The target was a DUF2513 domain-containing protein from Lactobacillaceae, with this sequence: MELDYDFVRKTLIECAESEHLQGPTNKEIRNFADENHVSLNELAFTIDKMEEAGFITGKVTYSGEGPYVILIGNLTWDGNQYLNSIRNPFIWKETKQKLIDKGVTASFSVITALATAIAKQKLGL

The starting design was a minibinder of 65 residues: QSLAETIPDLLENGNREGFIRFMRQQLKEEGDDEEEDAPDNFSEKNLAASFDWLKQFYDEVKAAQ

Predicted complex (target, then binder):
């Protein structure tokens, strides 16, 4: 299963906009995934990778039949910094286009570098 | 193109509300047919957070020049 960086971005924004101390509730994140046509397994995979990257404090708990509890938690410092670099819709759109144009494999570090460079260009810096 | 001409002025003037309106107008003009499926792009909270971060980024880079 490959990571969907669009869904990662949308998930981070959902966390940042949550008024709950511990981030979106389990029901909220599952409804969010359904609205984005993301399966429970893809949601769990995405949360696992975001936790592995150090972006969120959450965790997925598995049973014998698959993911049972999905806790997204709060954004970490690193999660906030990543989100801030790509939260702007126009910066994000151009970042994705640059990945396609360069034929570069997406990663959190490559995306951050491109988005930061694009932000400088857009601001005349 | 219009982004590169307008956004620095909005940041320098601290015009957060104008930034949000400008961004929403630009998103509508781009013909994003997925606007209802991606409410985070039009969210006032997300656009306000984008302004705050971009202003800090802009001010920091300018100060280093």
């Amino acid at each position: 299963m490959e990571l969907d960086y669009d869904f990662v971005r949308k998930t981070l924004i959902e966390c940042a906009e949550s008024e709950h101390l511990q981030g979106p509730t389990n029901k909220e994140i599952r409804n969010f995934a359904d609205e984005n046509h993301v399966s429970l397994n893809e949601l769990a995979f995405t949360i696992d990778k975001m936790e592995e990257a150090g972006f969120i404090t959450g965790k997925v708990t598995y049973s014998g039949e698959g993911p049972y509890v999905i806790l997204i938690g709060n954004l970490t410092w690193d999660g906030n910094q990543y989100l801030n670099s790509i939260r702007n819709p126009f910066i994000w759109k151009e970042t994705k286009q640059k990945l396609i144009d360069k034929g570069v494999t997406a990663s959190f570090s490559v995306i951050t570098a491109l988005a930061t460079a694009i932000a400088k260009q857009k601001l005349g810096l | 193109q219009s982004l590169a001409e307008t956004i620095p002025d909005l940041l320098e003037n601290g015009n957060r509300e104008g930034f949000i309106r400008f961004m929403r107008q630009q998103l509508k003009e781009e013909g994003d047919d997925e606007e209802e499926d991606a409410p985070d792009n039009f969210s006032e909270k997300n656009l306000a957070a984008s302004f705050d971060w971009l202003k800090q980024f802009y001010d920091e880079v300018k100060a280093a020049q």

Let's begin with the site, which was mostly helical. The target's Arg9, Ile13, Glu17 and Glu19 faced the binder's third helix and the start of its fourth. A stretch from Asn84 to Lys93, including Pro89 and Phe90, met all four binder helices, and the target's C-terminal end, including Leu123 and Leu125, met the first and fourth.

Every structure and binding effect here was predicted, and none was measured. Each step mutated the best design so far, which I'll call the working design.

## Step 1: Glu30Asp

Consider Glu30Asp, in helix 2. The glutamate lay against the target's Phe90 and formed a salt bridge with Lys93. Relative to the starting design, predicted affinity was essentially neither raised nor lowered. The shorter aspartate kept the bridge but lost Phe90, suggesting that this particular contact added little. Glu30 stayed.

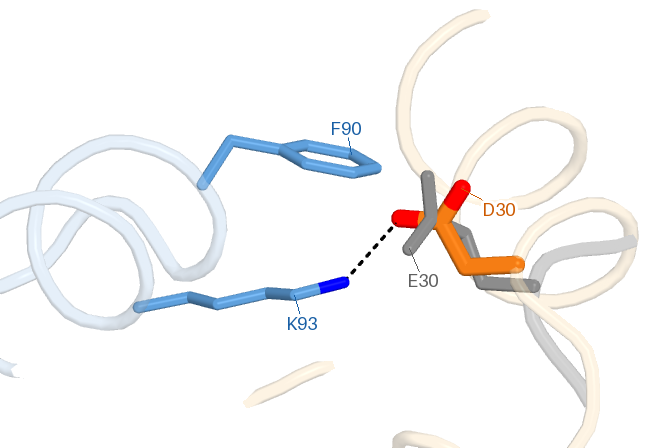
Glu30Asp beside the target's Phe90 and Lys93, with the old side chain gray, the new one orange and target residues blue. Dashes in these pictures mark polar contacts in a single prediction; some don't hold up in repeat predictions, and the text doesn't count them.

## Step 2: Asn46Phe

In helix 4, Asn46 made a backbone hydrogen bond to the target's Glu17 and bonded to both the backbone and side chain of Arg87. For Asn46Phe, the model returned greatly impaired binding, and the mutation was dropped. The variant could not be placed reliably on the target. Presumably a bulky ring with no hydrogen-bonding groups was a poor fit for this polar spot.

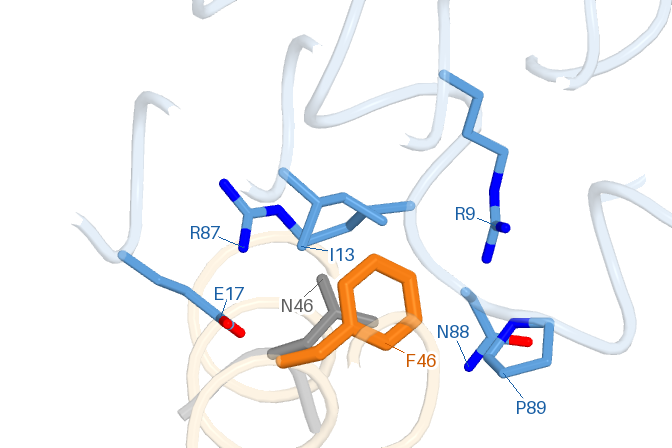
Asn46Phe, laid onto the earlier pose, with the target's Arg9, Ile13, Glu17, Arg87, Asn88 and Pro89.

## Step 3: Asp40Leu and Val61Ala

Asp40, in helix 3, paired with the target's Arg9 and touched Ile13, while Val61, in helix 4, rested on the target's Leu125. The double variant's affinity was estimated to be higher, and it became the working design.

Leu40 packed against the target's Lys10 and Ile13, and Ala61 still reached Leu125. The binder's Asp37 gained a salt bridge to Lys10, and its Phe57 picked up Leu125. Leucine plausibly suited the nonpolar surface of an isoleucine and a lysine's carbon chain, but this step alone could not apportion the credit.

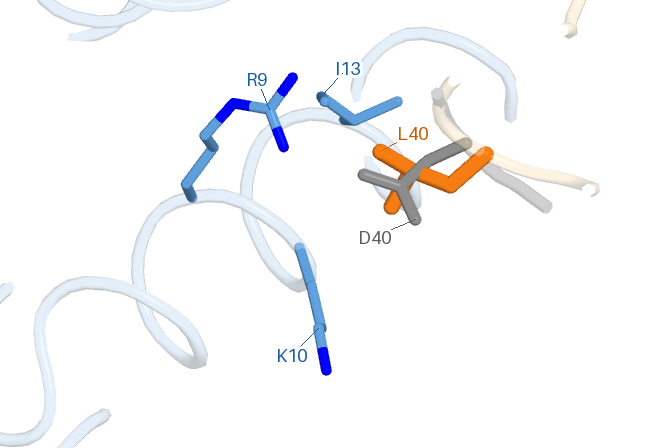
Asp40Leu with the target's Arg9, Lys10 and Ile13.

## Step 4: Asp32Leu

The binder's loop residue Asp32 only grazed the target's Lys93. Asp32Leu versus the working design came out about equivalent in the prediction, and was not kept. Leucine settled against Lys93, while polar contacts with the target's Glu17 and Glu19 disappeared elsewhere, so gains and losses may have cancelled.

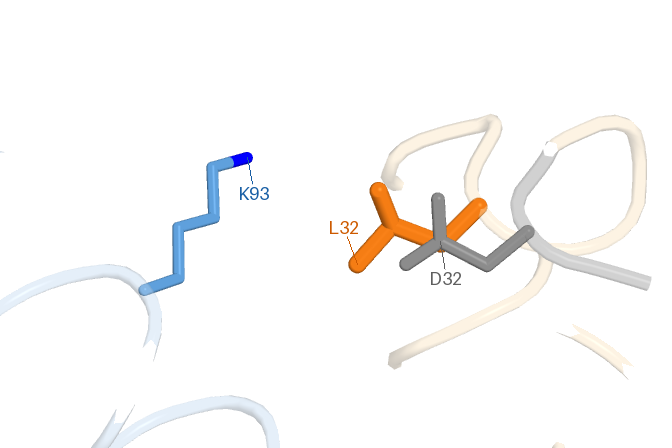
Asp32Leu with the target's Lys93.

## Step 5: Leu3Phe

Now take Leu3Phe, in helix 1, where leucine touched the target's Phe90 and Lys122. Predicted affinity rose relative to the working design, and the mutation was carried forward. Phenylalanine had the same partners, and the binder's Met23 gained contact with the target's Pro89. The larger ring probably covered the aromatic neighbor and the lysine's carbon chain more fully.

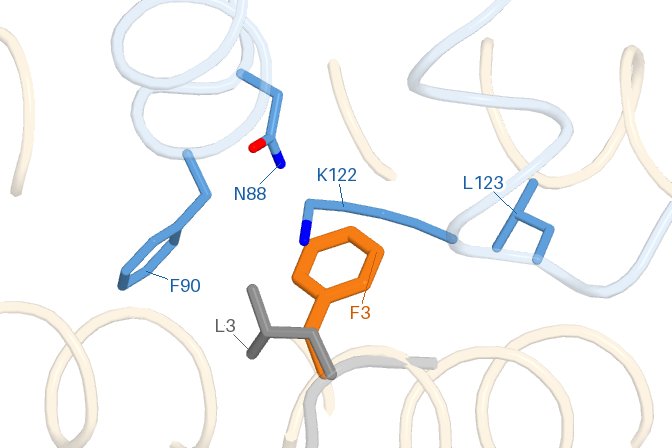
Leu3Phe with the target's Asn88, Phe90, Lys122 and Leu123.

## Step 6: Ala61Val

Ala61Val restored the original residue where alanine had been touching the target's Leu125. Affinity was estimated to be close to that of the working design, which kept alanine. Valine also touched Leu125, while the binder's Phe57 let go of it. This near tie suggested that Asp40Leu had supplied the gain in step 3.

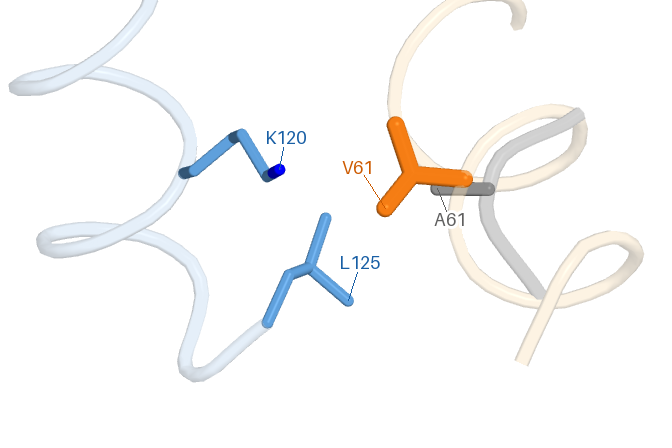
Ala61Val with the target's Lys120 and Leu125.

## Step 7: Phe19Met

Phe19, in helix 2, had only a glancing contact with the target's Asn88. The model's answer for Phe19Met was much weaker binding, so phenylalanine remained. Methionine made no lasting target contact, and the binder's Met23 and Glu30 lost their packing against Pro89 and Phe90, respectively. The ring may have supported helix 2 from within the binder.

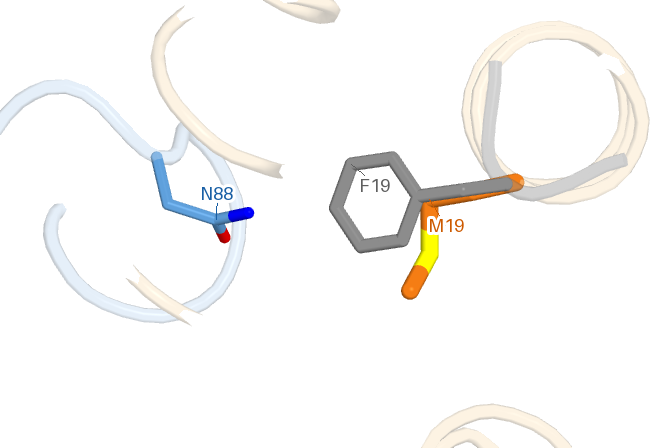
Phe19Met with the target's Asn88.

## Step 8: Asp32Glu

Back in the loop, Asp32 by now had no consistent partner on the target. Set against the working design, Asp32Glu was computed to be roughly equivalent, and aspartate stayed. The longer glutamate formed a salt bridge with the target's Lys93, while the binder's Met23 lost Pro89. Salt bridges exposed to water often earn little, which may have applied here.

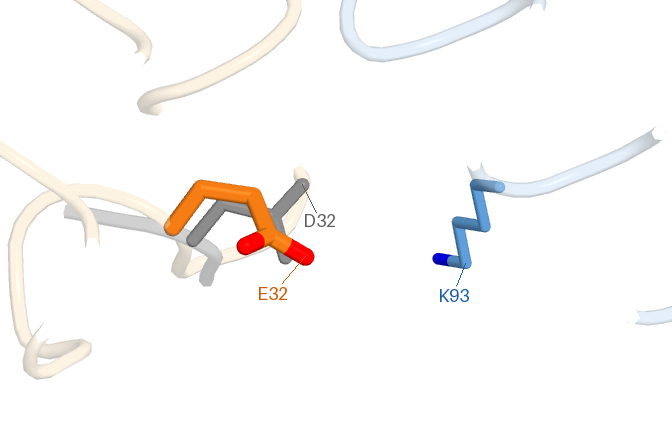
Asp32Glu with the target's Lys93.

## Step 9: Ser43His and Lys62Phe

Consider next a pair, Ser43His and Lys62Phe. The loop serine hydrogen-bonded to the target's Glu17, and the helix 4 lysine lay along its Leu125. Predicted affinity fell far below that of the working design, and neither mutation was kept.

His43 touched the target's Pro89 instead of Glu17, and Phe62 found no stable partner. Among other changes, the binder's Phe42 gained the target's Ile13, while its Leu11 lost Leu123. Both mutated positions had given up their original contacts, so either could have been responsible.

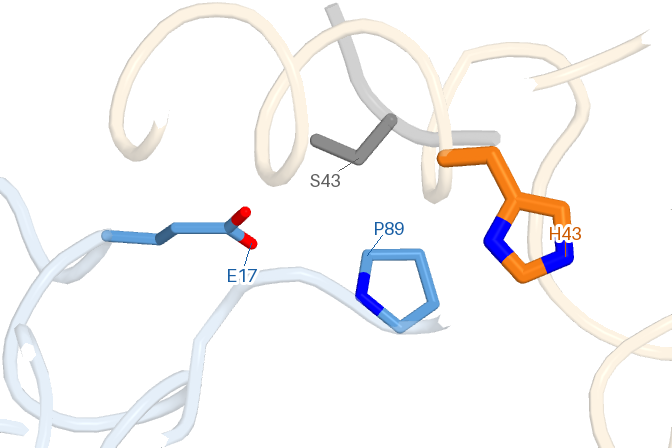
Ser43His with the target's Glu17 and Pro89.

## Step 10: Ile7Leu

Ile7, in helix 1, sat against the target's Leu123. For Ile7Leu, the model reported improved binding, and this became the working design. Leucine kept that contact, and a backbone-to-backbone hydrogen bond appeared between the binder's Ala4 and the target's Lys122, although Met23 lost the target's Pro89. Moving the side chain's branch point perhaps let helix 1 sit more snugly.

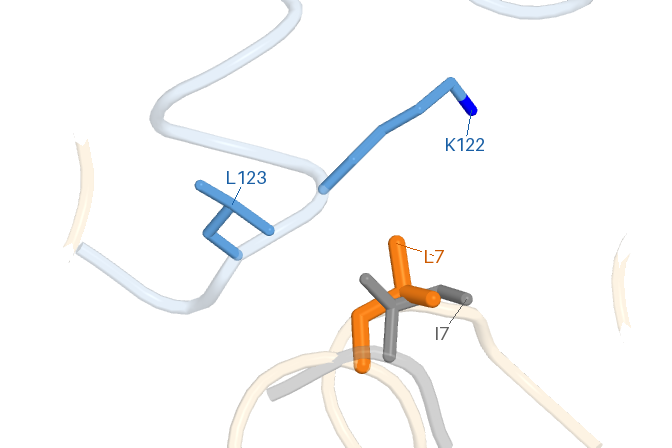
Ile7Leu with the target's Lys122 and Leu123.

## Step 11: Met23Thr

Met23, in helix 2, leaned on the target's Phe90. The Met23Thr variant's affinity was estimated to be far lower than the working design's, and it was set aside. Threonine still touched Phe90, and the binder's Leu54 gained the target's Ile91, but the hydrogen bonds from Ala4 and Asn46 to the backbone of the target's Lys122 and Arg87 were lost. A short, branched, polar residue may have unsettled the packing around helix 2.

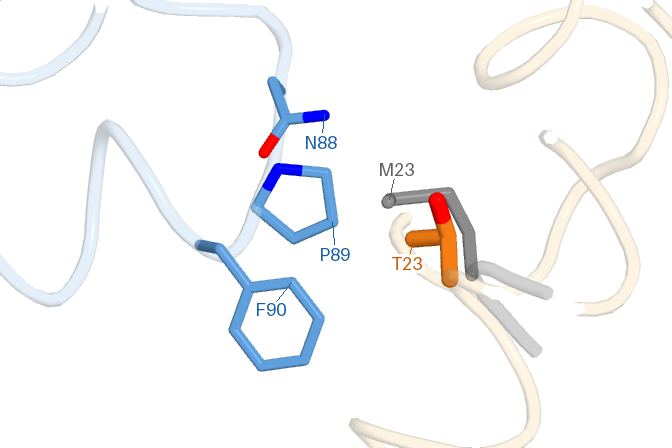
Met23Thr with the target's Asn88, Pro89 and Phe90.

## Step 12: Pro8Tyr

Pro8, in helix 1, just brushed the target's Leu123. Pro8Tyr against the working design was predicted to be far worse, so proline stayed. Tyrosine hardly reached Leu123 either. The binder's Ala4 lost its hydrogen bond, and Phe57 lost the target's Ala119 and Leu123, though Trp53 gained Ala119. The local contact did not explain the drop; the helices may have sat differently.

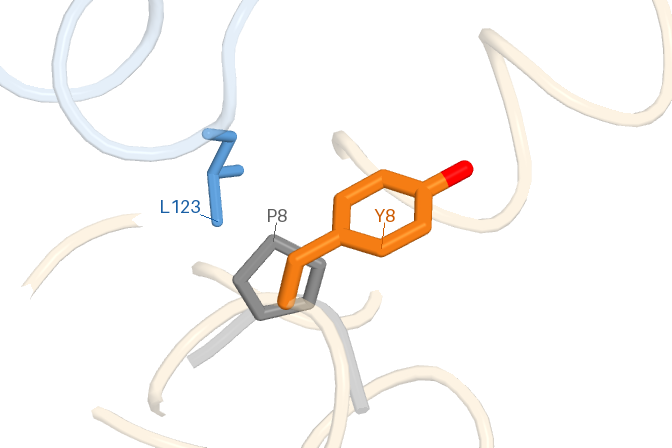
Pro8Tyr with the target's Leu123.

## Step 13: Leu7Lys

Take Leu7Lys, at the leucine resting on the target's Leu123. Relative to the working design, predicted affinity was sharply lowered, and leucine was retained. Lysine held no target contact. The binder's Phe3 traded the target's Phe90 for Ile91, its Ala4 lost the hydrogen bond, and its Tyr58 came off Leu125. A charge was probably unwelcome on this hydrophobic patch.

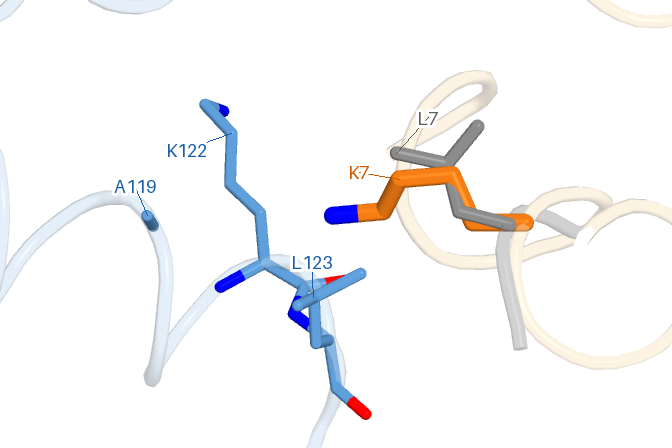
Leu7Lys with the target's Ala119, Lys122 and Leu123.

## Step 14: Leu27Gly and Ala61Val

Leu27, in helix 2, packed against the target's Pro89 and Phe90, and Ala61 against its Leu125. For the two mutations together, the model gave improved binding, and both were carried forward.

Gly27 scarcely met Phe90, and the binder's Leu47 lost Pro89. Val61 held Leu125, now joined by the binder's Lys62. Valine alone had changed little in step 6, but in a different background, so neither mutation could claim the gain. The contacts did not explain how removing leucine was tolerated.

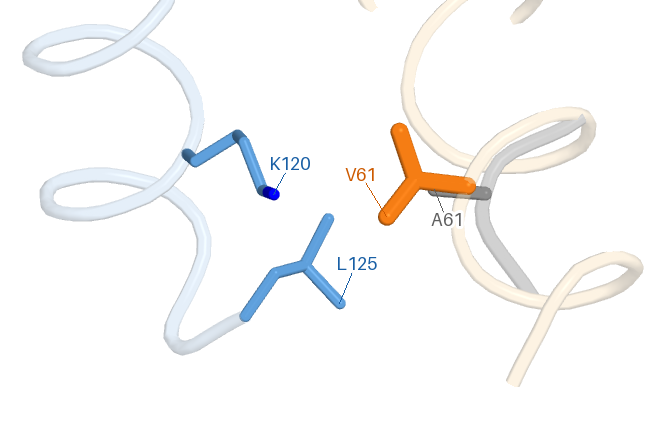
Ala61Val, one of this step's two mutations, with the target's Lys120 and Leu125.

## Step 15: Glu36Gln and Leu40Ser

The binder's loop residue Glu36 hydrogen-bonded to the target's His37, and Leu40 covered the target's Lys10 and Ile13. This variant's affinity was estimated to be lower than the working design's, and it was discarded.

Gln36 lost its partner, Ser40 only skimmed Ile13 and Glu17, and the binder's Asp37 parted from Lys10. The binder's Ser43 and Leu47 regained contacts with Glu17 and Pro89. Lost hydrophobic packing at position 40 would fit step 3, although Glu36Gln could also have contributed.

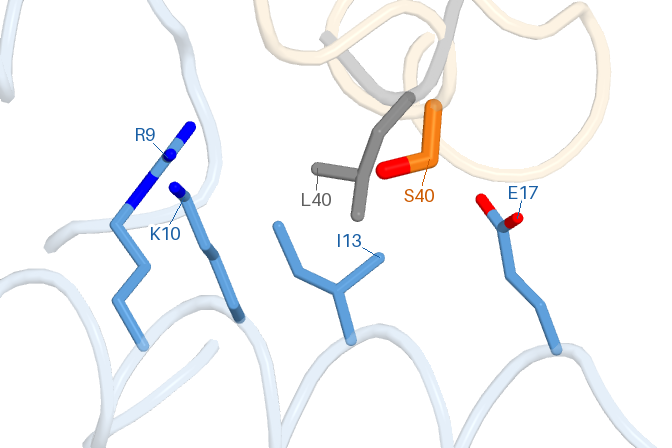
Leu40Ser with the target's Arg9, Lys10, Ile13 and Glu17.

## Step 16: Leu7Phe and Leu11Lys

Both of these helix 1 leucines touched the target's Leu123. The pair of mutations, versus the working design, was computed to be far worse and was not adopted. Neither new residue kept hold of the target, the binder shifted, and contacts with the target's Lys10, Glu19 and His37 were lost. Bulk at position 7, charge at 11, or both may have dislodged it.

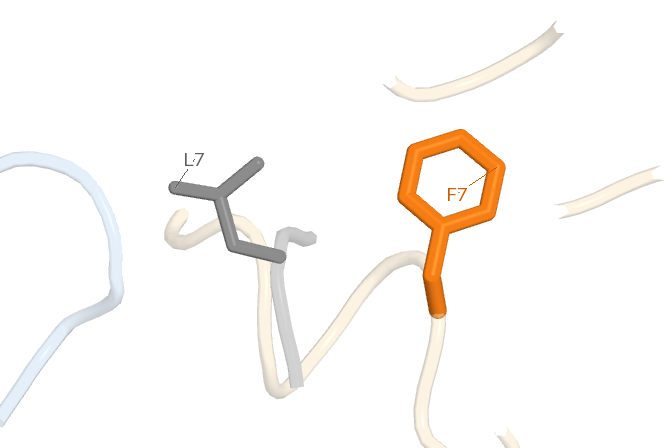
Leu7Phe, with the old binder laid onto the new pose and no target residue close enough to draw.

## What the predictions favored

The best design overall came from step 14, with this sequence: QSFAETLPDLLENGNREGFIRFMRQQGKEEGDDEEEDAPLNFSEKNLAASFDWLKQFYDEVKAAQ

It differed from the start by Leu3Phe, Ile7Leu, Leu27Gly and Asp40Leu. Its predicted binding was far better, and its interface was modelled with confidence.

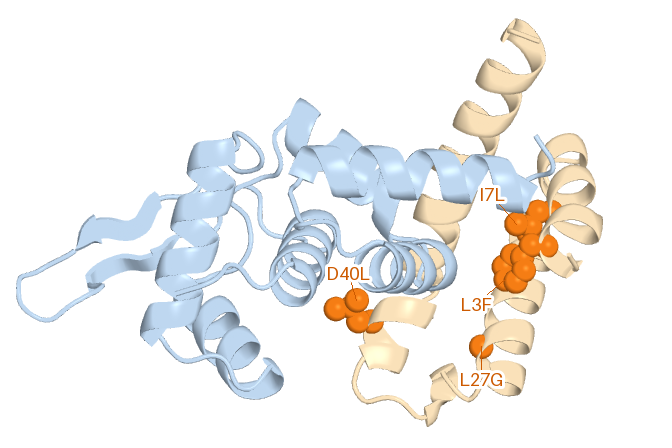
The final complex, with the target pale blue, the binder pale orange and the side chains that differ from the start as orange spheres.

So what did this target want? The predictions favored well-fitted hydrophobic side chains on three patches. The target's Phe90 took the binder's aromatic Phe3 and long, nonpolar Met23. Its Leu123 and Leu125 were covered by the binder's Leu7, Leu11, Phe57, Tyr58 and a small residue, valine or alanine, at 61. Its Lys10 and Ile13 suited leucine at binder position 40.

Between those patches, the predictions favored hydrogen-bonding asparagine at binder position 46, facing the target's Glu17 and Arg87. They also favored keeping the binder's Pro8 and Phe19 despite their slight target contact, and were largely indifferent to the mutations tried at 30 and 32. Glycine at 27 was favored alongside valine at 61, but was never tried alone.

The predictions argued against charge at binder position 7, a large ring at 8 or 46, methionine at 19 and threonine at 23. Phe7 with Lys11, His43 with Phe62, and Gln36 with Ser40 were also disfavored, though only ever examined as pairs.